Designing a nanobody against a bacterial STAS/SEC14 domain-containing protein

Target sequence: MSYTIAISENGQYIICRVIGSMTVEIGQEFAKEMDSISRANNIKRFLTDVREAPNISSIYQNYEYAYKDMIDLKLQRDIRSAILADTADATHNFLETVARNAGYDVRVFHDESAAIAWLNEEM

Starting nanobody: QVQLQESGGGLVQPGGSLRLSCAASGLTISRAYMSWYRQAPGKERELVATTSPSGSNIQYADSVKGRFTISRDNAKNTVSLQMNSLKPEDTAVYYCNLVEVETYDGNSYWGQGTQVTVSS

Backbone model:
């Protein structure tokens, strides 16, 4: 299994934990499932934990993900999304940039408490 | 090993009723969001109903509101879907879904599905 999906204890955000290398294909899989759970339970805040999952997709693949694949999957655009990466891992920064440029509220964090604090801020 | 087993599907005439049941094993549902989804041939899987762990938040698809009722029985570790006033459009495979409340180690799970056929 390359990822798990659960709802946080306070019910305010959906948690996806990724194990192994992160690709845009795996990202599409869990994004669809998180979107389904989000709509079913009216939860608009996501934590994606990739601290053990460096992004190995090309720059172009990540660009296509943000500008094409998220649209094709009809992912909700009013989601606050935190990506939690290992402190030394910059491999998710390009996706953050292109997703934000495409209008999605995505941020990379290296500290779990900071990510959760941001997710819990008033929207 | 977590398993979800649906039961109670079958063939029924329009206007009839069925009660689906989903039995969970390998974990307790008391701290889980439980949902029913359905998928008709050639269509995408769609939400039917969901209930929060406490039962305080229940949501239904517009197409089933007033006809279907989701309920949970934490003592029996089951979730049920009472389906009344069934229509041919309700024909689908119905799936049970469980999403754990995570303190560190939770996951989501799906059952194998049970067929519901509404035909004259």
């Amino acid at each position: 299994m390359s990822y798990t999906i659960a709802i946080s204890e306070n019910g305010q955000y959906i948690i996806c934990r990724v194990i192994g290398s992160m690709t845009v294909e795996i990202g599409q899989e869990f994004a669809k499932e998180m979107d389904s759970i989000s709509r079913a339970n009216n939860i608009k805040r996501f934590l994606t934990d990739v601290r053990e999952a460096p992004n190995i997709s090309s720059i172009y693949q990540n660009y296509e993900y943000a500008y094409k694949d998220m649209i094709d999957l009809k992912l909700q655009r009013d989601i606050r999304s935190a990506i939690l990466a290992d402190t030394a891992d910059a491999t998710h920064n390009f996706l953050e940039t292109v997703a934000r440029n495409a209008g999605y509220d995505v941020r990379v964090f290296h500290d779990e408490s900071a990510a959760i604090a941001w997710l819990n801020e008033e929207m | 090993q977590v398993q979800l087993q649906e039961s109670g599907g079958g063939l029924v005439q329009p206007g009839g009723s069925l009660r689906l049941s989903c039995a969970a094993s390998g974990l307790t549902i008391s701290r889980a969001y439980m949902s029913w989804y359905r998928q008709a041939p050639g269509k995408e899987r769609e939400l039917v109903a969901t209930t929060s762990p406490s039962g305080s938040n229940i949501q239904y698809a517009d197409s089933v509101k007033g006809r279907f009722t989701i309920s949970r029985d934490n003592a029996k570790n089951t979730v049920s879907l009472q389906m009344n006033s069934l229509k041919p459009e309700d024909t689908a495979v119905y799936y049970c879904n469980l999403v754990e409340v995570e303190t560190y180690d939770g996951n989501s799970y799906w059952g194998q599905g049970t067929q519901v056929t509404v035909s004259s």

The site combines the target's strand from Tyr3 to Ile7, the loop after it, nearby Ile15 and Arg17, and a helix face from Glu33 to Asn41. The nanobody's CDR3 makes backbone hydrogen bonds along the strand, while CDR1, CDR2 and framework residues meet the helix. Numbering is sequential along each chain and follows no antibody scheme.

All structures, and all verdicts on whether a swap helps or hurts binding, are computed rather than measured. Each variant is built from and compared with the working design, the best so far.

1. Q: Binder Ser108 in CDR3 pairs its backbone with target Ile5 and hydrogen-bonds to target Glu33. What does Ser108 to His do? A: The swap is predicted to be harmless, with no real gain, and is not kept. The nanobody adopts a different pose, with His108 against target Ile56, so the result says little about histidine at the original site.

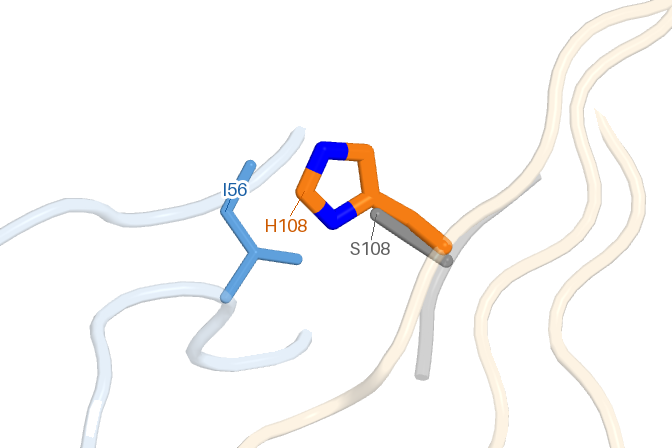
Ser108 to His near target Ile56, overlaid in the variant's pose, with the old side chain gray, the new one orange and the target blue. The close-ups each come from a single predicted structure, whose polar contacts are dashed; a bond that most other predictions lack is treated as absent in the text.

2. Q: Binder Tyr104 in CDR3 only grazes target Arg17. How does Tyr104 to Glu fare? A: It scores above the working design and is carried forward. Glu104 has no lasting target contact, and binder Glu102 stops touching target Ala6. The contacts do not explain the gain, though longer-range attraction to target Arg17 is possible.

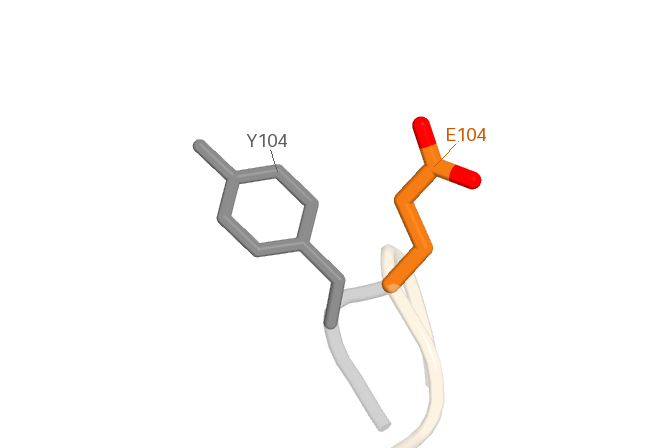
Tyr104 to Glu, with no target residue close enough to draw.

3. Q: Binder Asp105 has no persistent target contact, while Ser108 bonds to target Ile5 and Glu33. What comes of Asp105 to Arg together with Ser108 to His? A: The pair is predicted to be helpful, and both swaps join Glu104 in the working design. Arg105 also lacks a regular partner. His108 keeps the backbone bond to target Ile5 and lies against both Ile5 and Glu33. Its ring may cover this patch better than serine does, but neither swap can take sole credit.

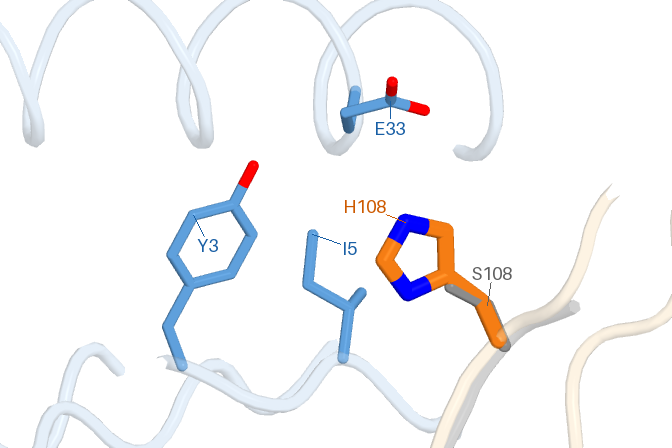
Ser108 to His beside target Tyr3, Ile5 and Glu33.

4. Q: Binder Thr50 in CDR2 touches target Ala40 and hydrogen-bonds to Asn41. Binder Glu102 in CDR3 pairs backbones with target Ile7, rests on Ile15 and forms a salt bridge with Arg17. What follows from Thr50 to Tyr plus Glu102 to Gln? A: The variant scores far below the working design and has no reliable pose. Tyrosine may crowd the helix, and neutral glutamine cannot make the salt bridge, so either could be responsible.

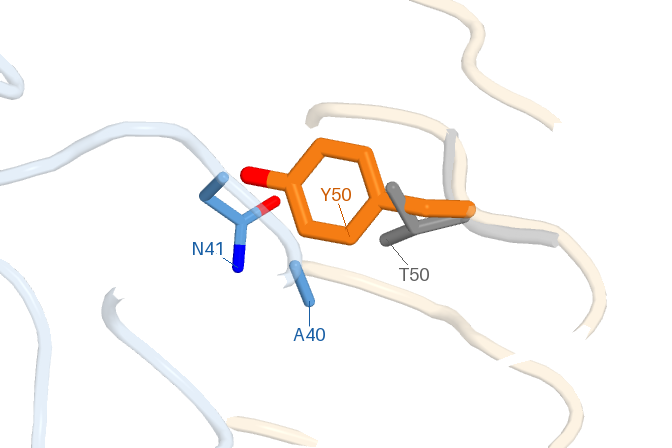
Thr50 to Tyr, laid onto the earlier pose beside target Ala40 and Asn41.

5. Q: Binder Thr103 in CDR3 brushes target Glu9. What is the effect of Thr103 to Ile? A: It is predicted to be very harmful. The pose shifts, Ile103 lightly touches target Ala90 and Thr91, and binder Arg31 loses its salt bridge to target Glu9. The old contact seems too faint to explain this, but a small polar residue may help shape the loop.

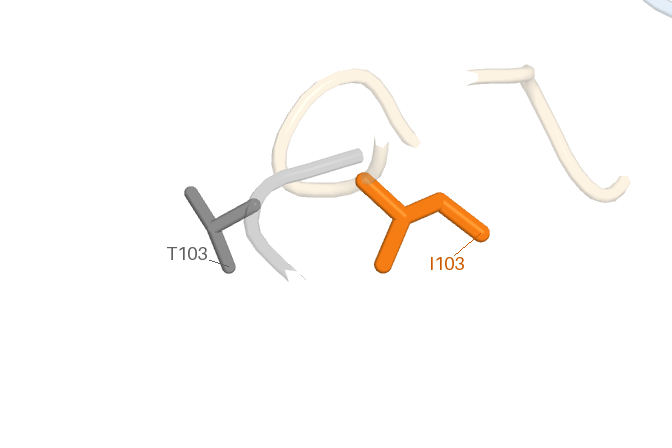
Thr103 to Ile, overlaid in the variant's pose, with no target residue drawn.

6. Q: Binder Asn107 in CDR3 sits against target Thr4 and hydrogen-bonds to the backbone of Ile5. How does Asn107 to Ile compare? A: It scores far below the working design. The nanobody is placed differently, and Ile107 finds no stable contact. Isoleucine is similar in size but has no amide, so losing a side-chain hydrogen bond to the strand is a likely cause.

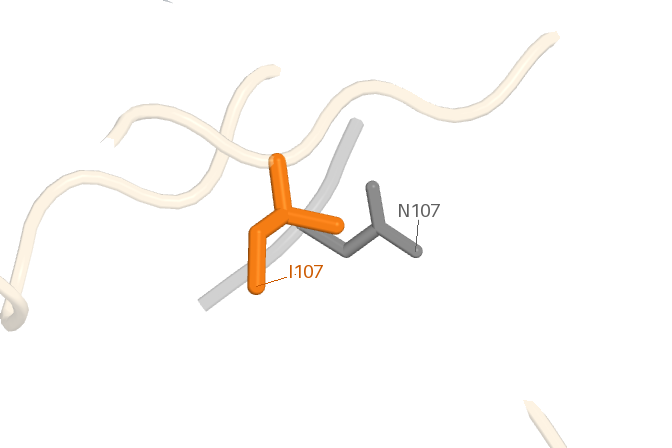
Asn107 to Ile, overlaid in the variant's pose, with no target residue in view.

7. Q: Binder His108 pairs backbones with target Ile5 and presses against Ile5 and Glu33. What happens with His108 to Asn? A: This swap is predicted to be harmful, so histidine stays. Asn108 retains both interactions with target Ile5 and trades the packing against Glu33 for a hydrogen bond. The ring's broader surface may be worth more here than a polar bond that competes with water.

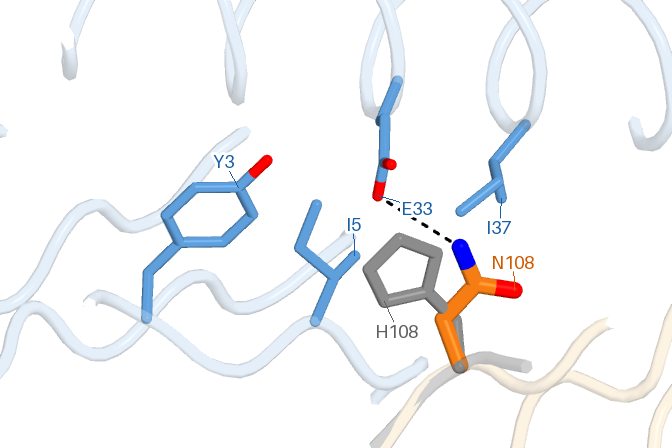
His108 to Asn among target Tyr3, Ile5, Glu33 and Ile37.

8. Q: Binder Glu102 contacts target Ile7, Ile15 and Arg17. Where does Glu102 to Lys leave the design? A: The variant scores far below the working design. It takes another pose, in which Lys102 only skims target Ala90. Reversing the charge probably turns attraction to target Arg17 into repulsion, and the earlier glutamine variant also lacked this negative charge.

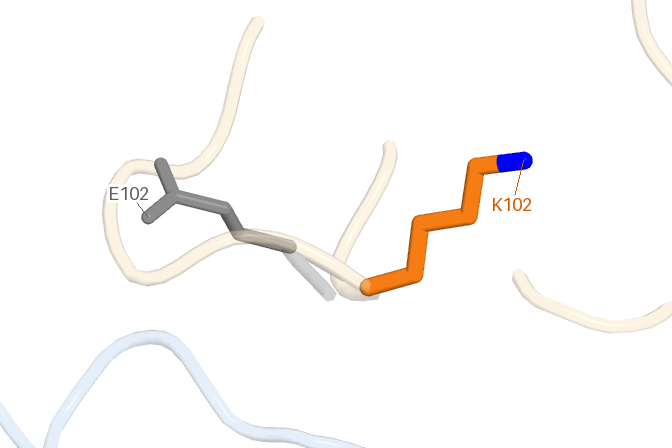
Glu102 to Lys, overlaid in the variant's pose, with no target residue near enough to show.

9. Q: Binder Thr50 meets target Ala40 and Asn41 on the helix. What does Thr50 to Met bring? A: Methionine is predicted to be very harmful. The nanobody docks differently, putting Met50 against target Glu52. The longer side chain lacks threonine's hydroxyl and probably cannot reproduce its close, hydrogen-bonded fit to the helix.

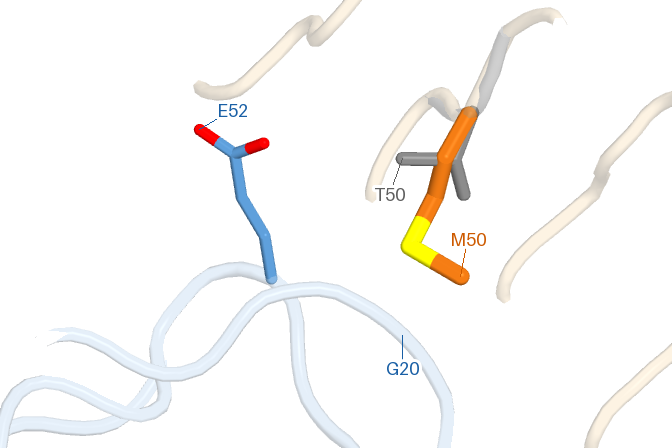
Thr50 to Met, overlaid in the variant's pose near target Gly20 and Glu52.

10. Q: Binder Tyr33 in CDR1 lies against target Ile7 and Asn41. How does Tyr33 to Val turn out? A: It scores far below the working design, and the nanobody cannot be placed with confidence. Tyrosine reaches both the strand and the helix, and valine is probably too short to span them.

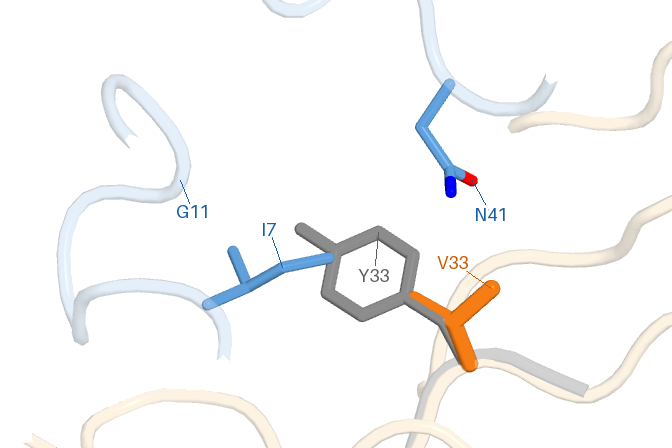
Tyr33 to Val, laid onto the earlier pose with target Ile7, Gly11 and Asn41.

11. Q: Binder Glu100 and Glu102 both make backbone hydrogen bonds with target Ile7, and Glu102 also meets target Ile15 and Arg17. What about Glu100 to Phe with Glu102 to Thr? A: Together they are predicted to be very harmful. The pose changes, and neither new residue holds a target contact. Losing the salt bridge would fit the other results at position 102, but phenylalanine's share is unknown.

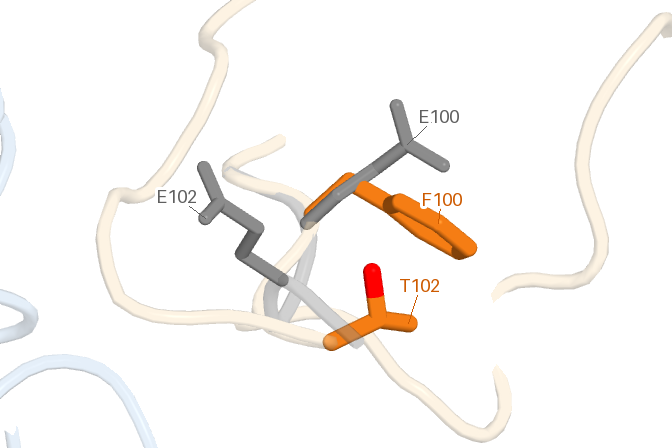
Glu102 to Thr and Glu100 to Phe, overlaid in the variant's pose, with no target residue drawn.

12. Q: Binder Thr50 rests on target Ala40 and bonds to Asn41. What results from Thr50 to Trp? A: The variant scores far below the working design, and no dependable pose emerges. Tyrosine, methionine and tryptophan are all larger than threonine, which suggests limited room against the helix, although the lost hydrogen bond could also matter.

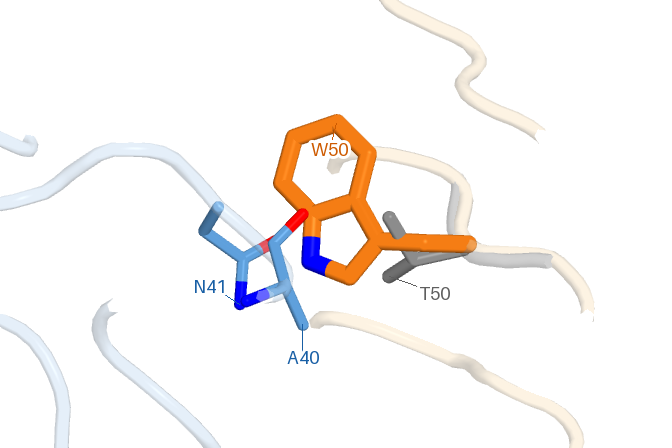
Thr50 to Trp, laid onto the earlier pose beside target Ala40 and Asn41.

13. Q: In CDR3, binder Val101 touches target Glu9, and binder Gly106 just reaches target Thr4, Ile5 and Ala6. How do Val101 to Ile and Gly106 to Ile fare together? A: They are predicted to be very harmful, leaving the pose uncertain. Replacing glycine adds bulk beside the strand and restricts the backbone, making it the likelier cause, but the swaps were not tested separately.

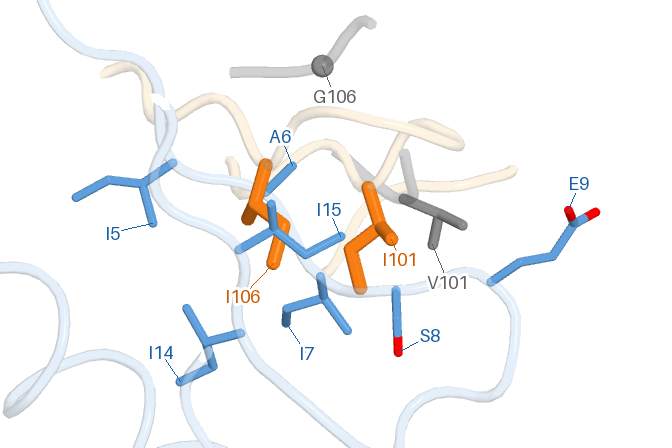
Gly106 to Ile and Val101 to Ile, laid onto the earlier pose with target Ile5 through Glu9, Ile14 and Ile15.

14. Q: Binder Tyr33 contacts target Ile7 and Asn41, and binder His108 contacts target Ile5 and Glu33. What does Tyr33 to Ser with His108 to Trp do? A: The combination scores below the working design. Trp108 keeps histidine's contacts, while Ser33 gives up tyrosine's packing and hydrogen-bonds to target Asn41, which loses its bond to binder Thr50. Binder Arg45 gains a salt bridge to target Glu33, and binder Gln59 bonds to the backbone of target Arg39. The missing tyrosine ring may outweigh these gains, though tryptophan's own effect is unresolved.

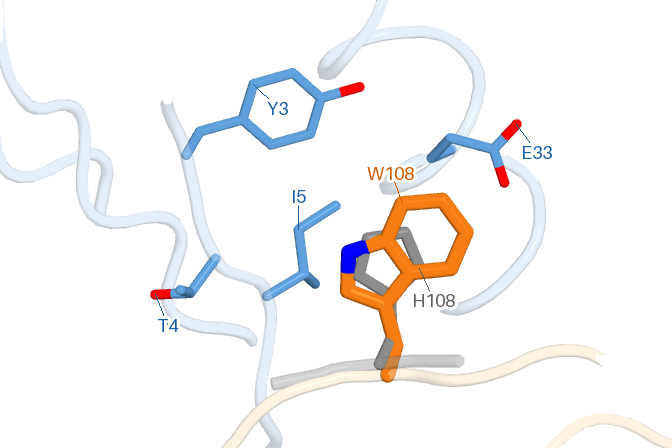
His108 to Trp beside target Tyr3, Thr4, Ile5 and Glu33.

15. Q: Binder Asn107 touches target Thr4 and bonds to the Ile5 backbone. What is the verdict on Asn107 to Phe? A: It is predicted to be very harmful. Phe107 lies against target Met1 and Thr4 but makes no bond to Ile5. Binder His108 trades packing against target Ile5 for Ile37, and binder Tyr37 gains a hydrogen bond to target Ser36. As with isoleucine, a nonpolar side chain seems unable to replace the amide's hold on the strand.

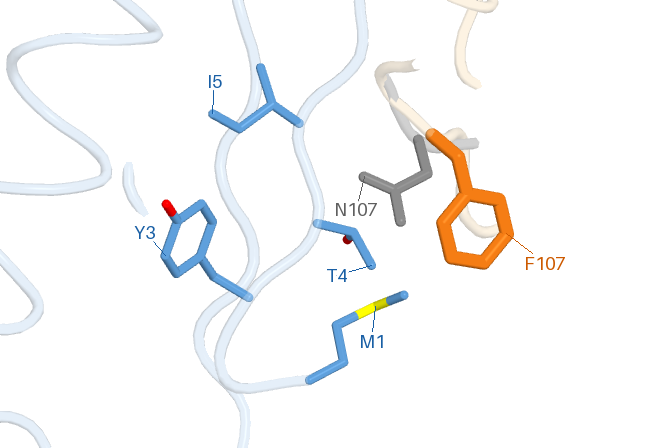
Asn107 to Phe with target Met1, Tyr3, Thr4 and Ile5.

16. Q: Binder Thr103 makes glancing contact with target Glu9, as binder Gly106 does with target Thr4, Ile5 and Ala6. What comes of Thr103 to Gly with Gly106 to Ala? A: The variant scores far below the working design and gives no trustworthy pose. Loosening one part of CDR3 while stiffening another may distort it, or even a methyl group may crowd the strand. Either swap could account for the loss.

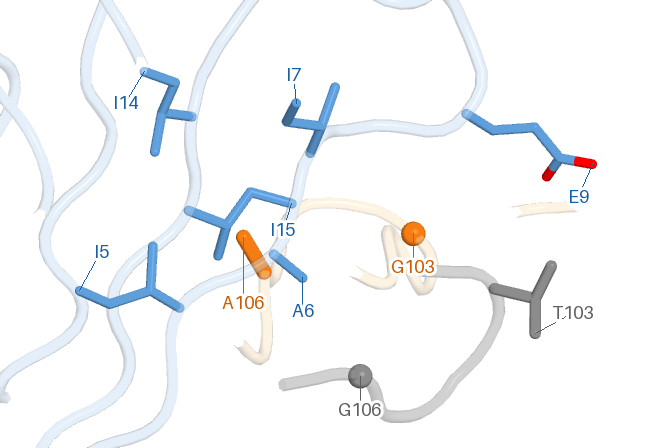
Gly106 to Ala and Thr103 to Gly, laid onto the earlier pose with target Ile5, Ala6, Ile7, Glu9, Ile14 and Ile15.

The best design overall is variant 3, carrying Tyr104 to Glu, Asp105 to Arg and Ser108 to His. It scores far above the starting nanobody, and its interface is predicted with moderate confidence.

Final nanobody: QVQLQESGGGLVQPGGSLRLSCAASGLTISRAYMSWYRQAPGKERELVATTSPSGSNIQYADSVKGRFTISRDNAKNTVSLQMNSLKPEDTAVYYCNLVEVETERGNHYWGQGTQVTVSS

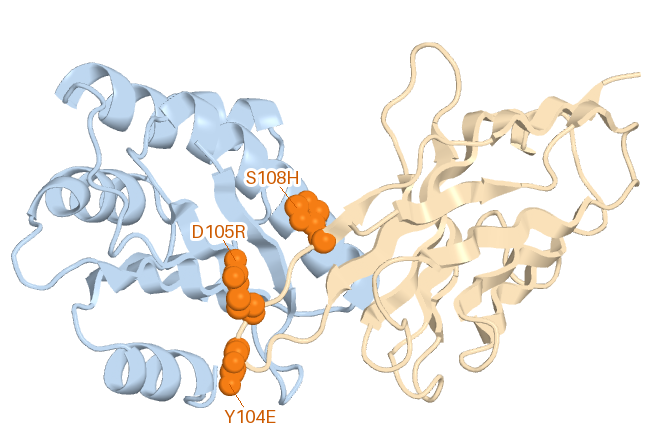
The final complex, with the target pale blue, the binder pale orange and the side chains that differ from the start as orange spheres.

The predictions favor a CDR3 that pairs with the target's strand, using the backbone of binder residues 100 and 102 at target Ile7 and of residue 108 at target Ile5. Along it, they favor glutamate at 102 facing target Arg17, asparagine at 107 bonding to the strand, and histidine over asparagine at 108. Binder Glu104 and Arg105 belong to the best design, although direct contacts do not explain their role.

Toward the helix, the modelled binder uses aromatic Tyr33 and nonpolar Val99 to bridge strand and helix, with small, polar Thr50 at target Ala40 and Asn41. Framework Tyr37, Leu47 and Trp110 add contacts to target Ser36, Ala40 and Glu33 respectively, while binder Arg31 pairs with Glu9 in the target's loop.

The predictions argue against bulk at binder position 50, a small residue at 33, loss of the negative charge at 102 and nonpolar replacements at 107. They also favor keeping Thr103 and, on the weaker evidence of paired swaps, Gly106, however lightly these two touch the target.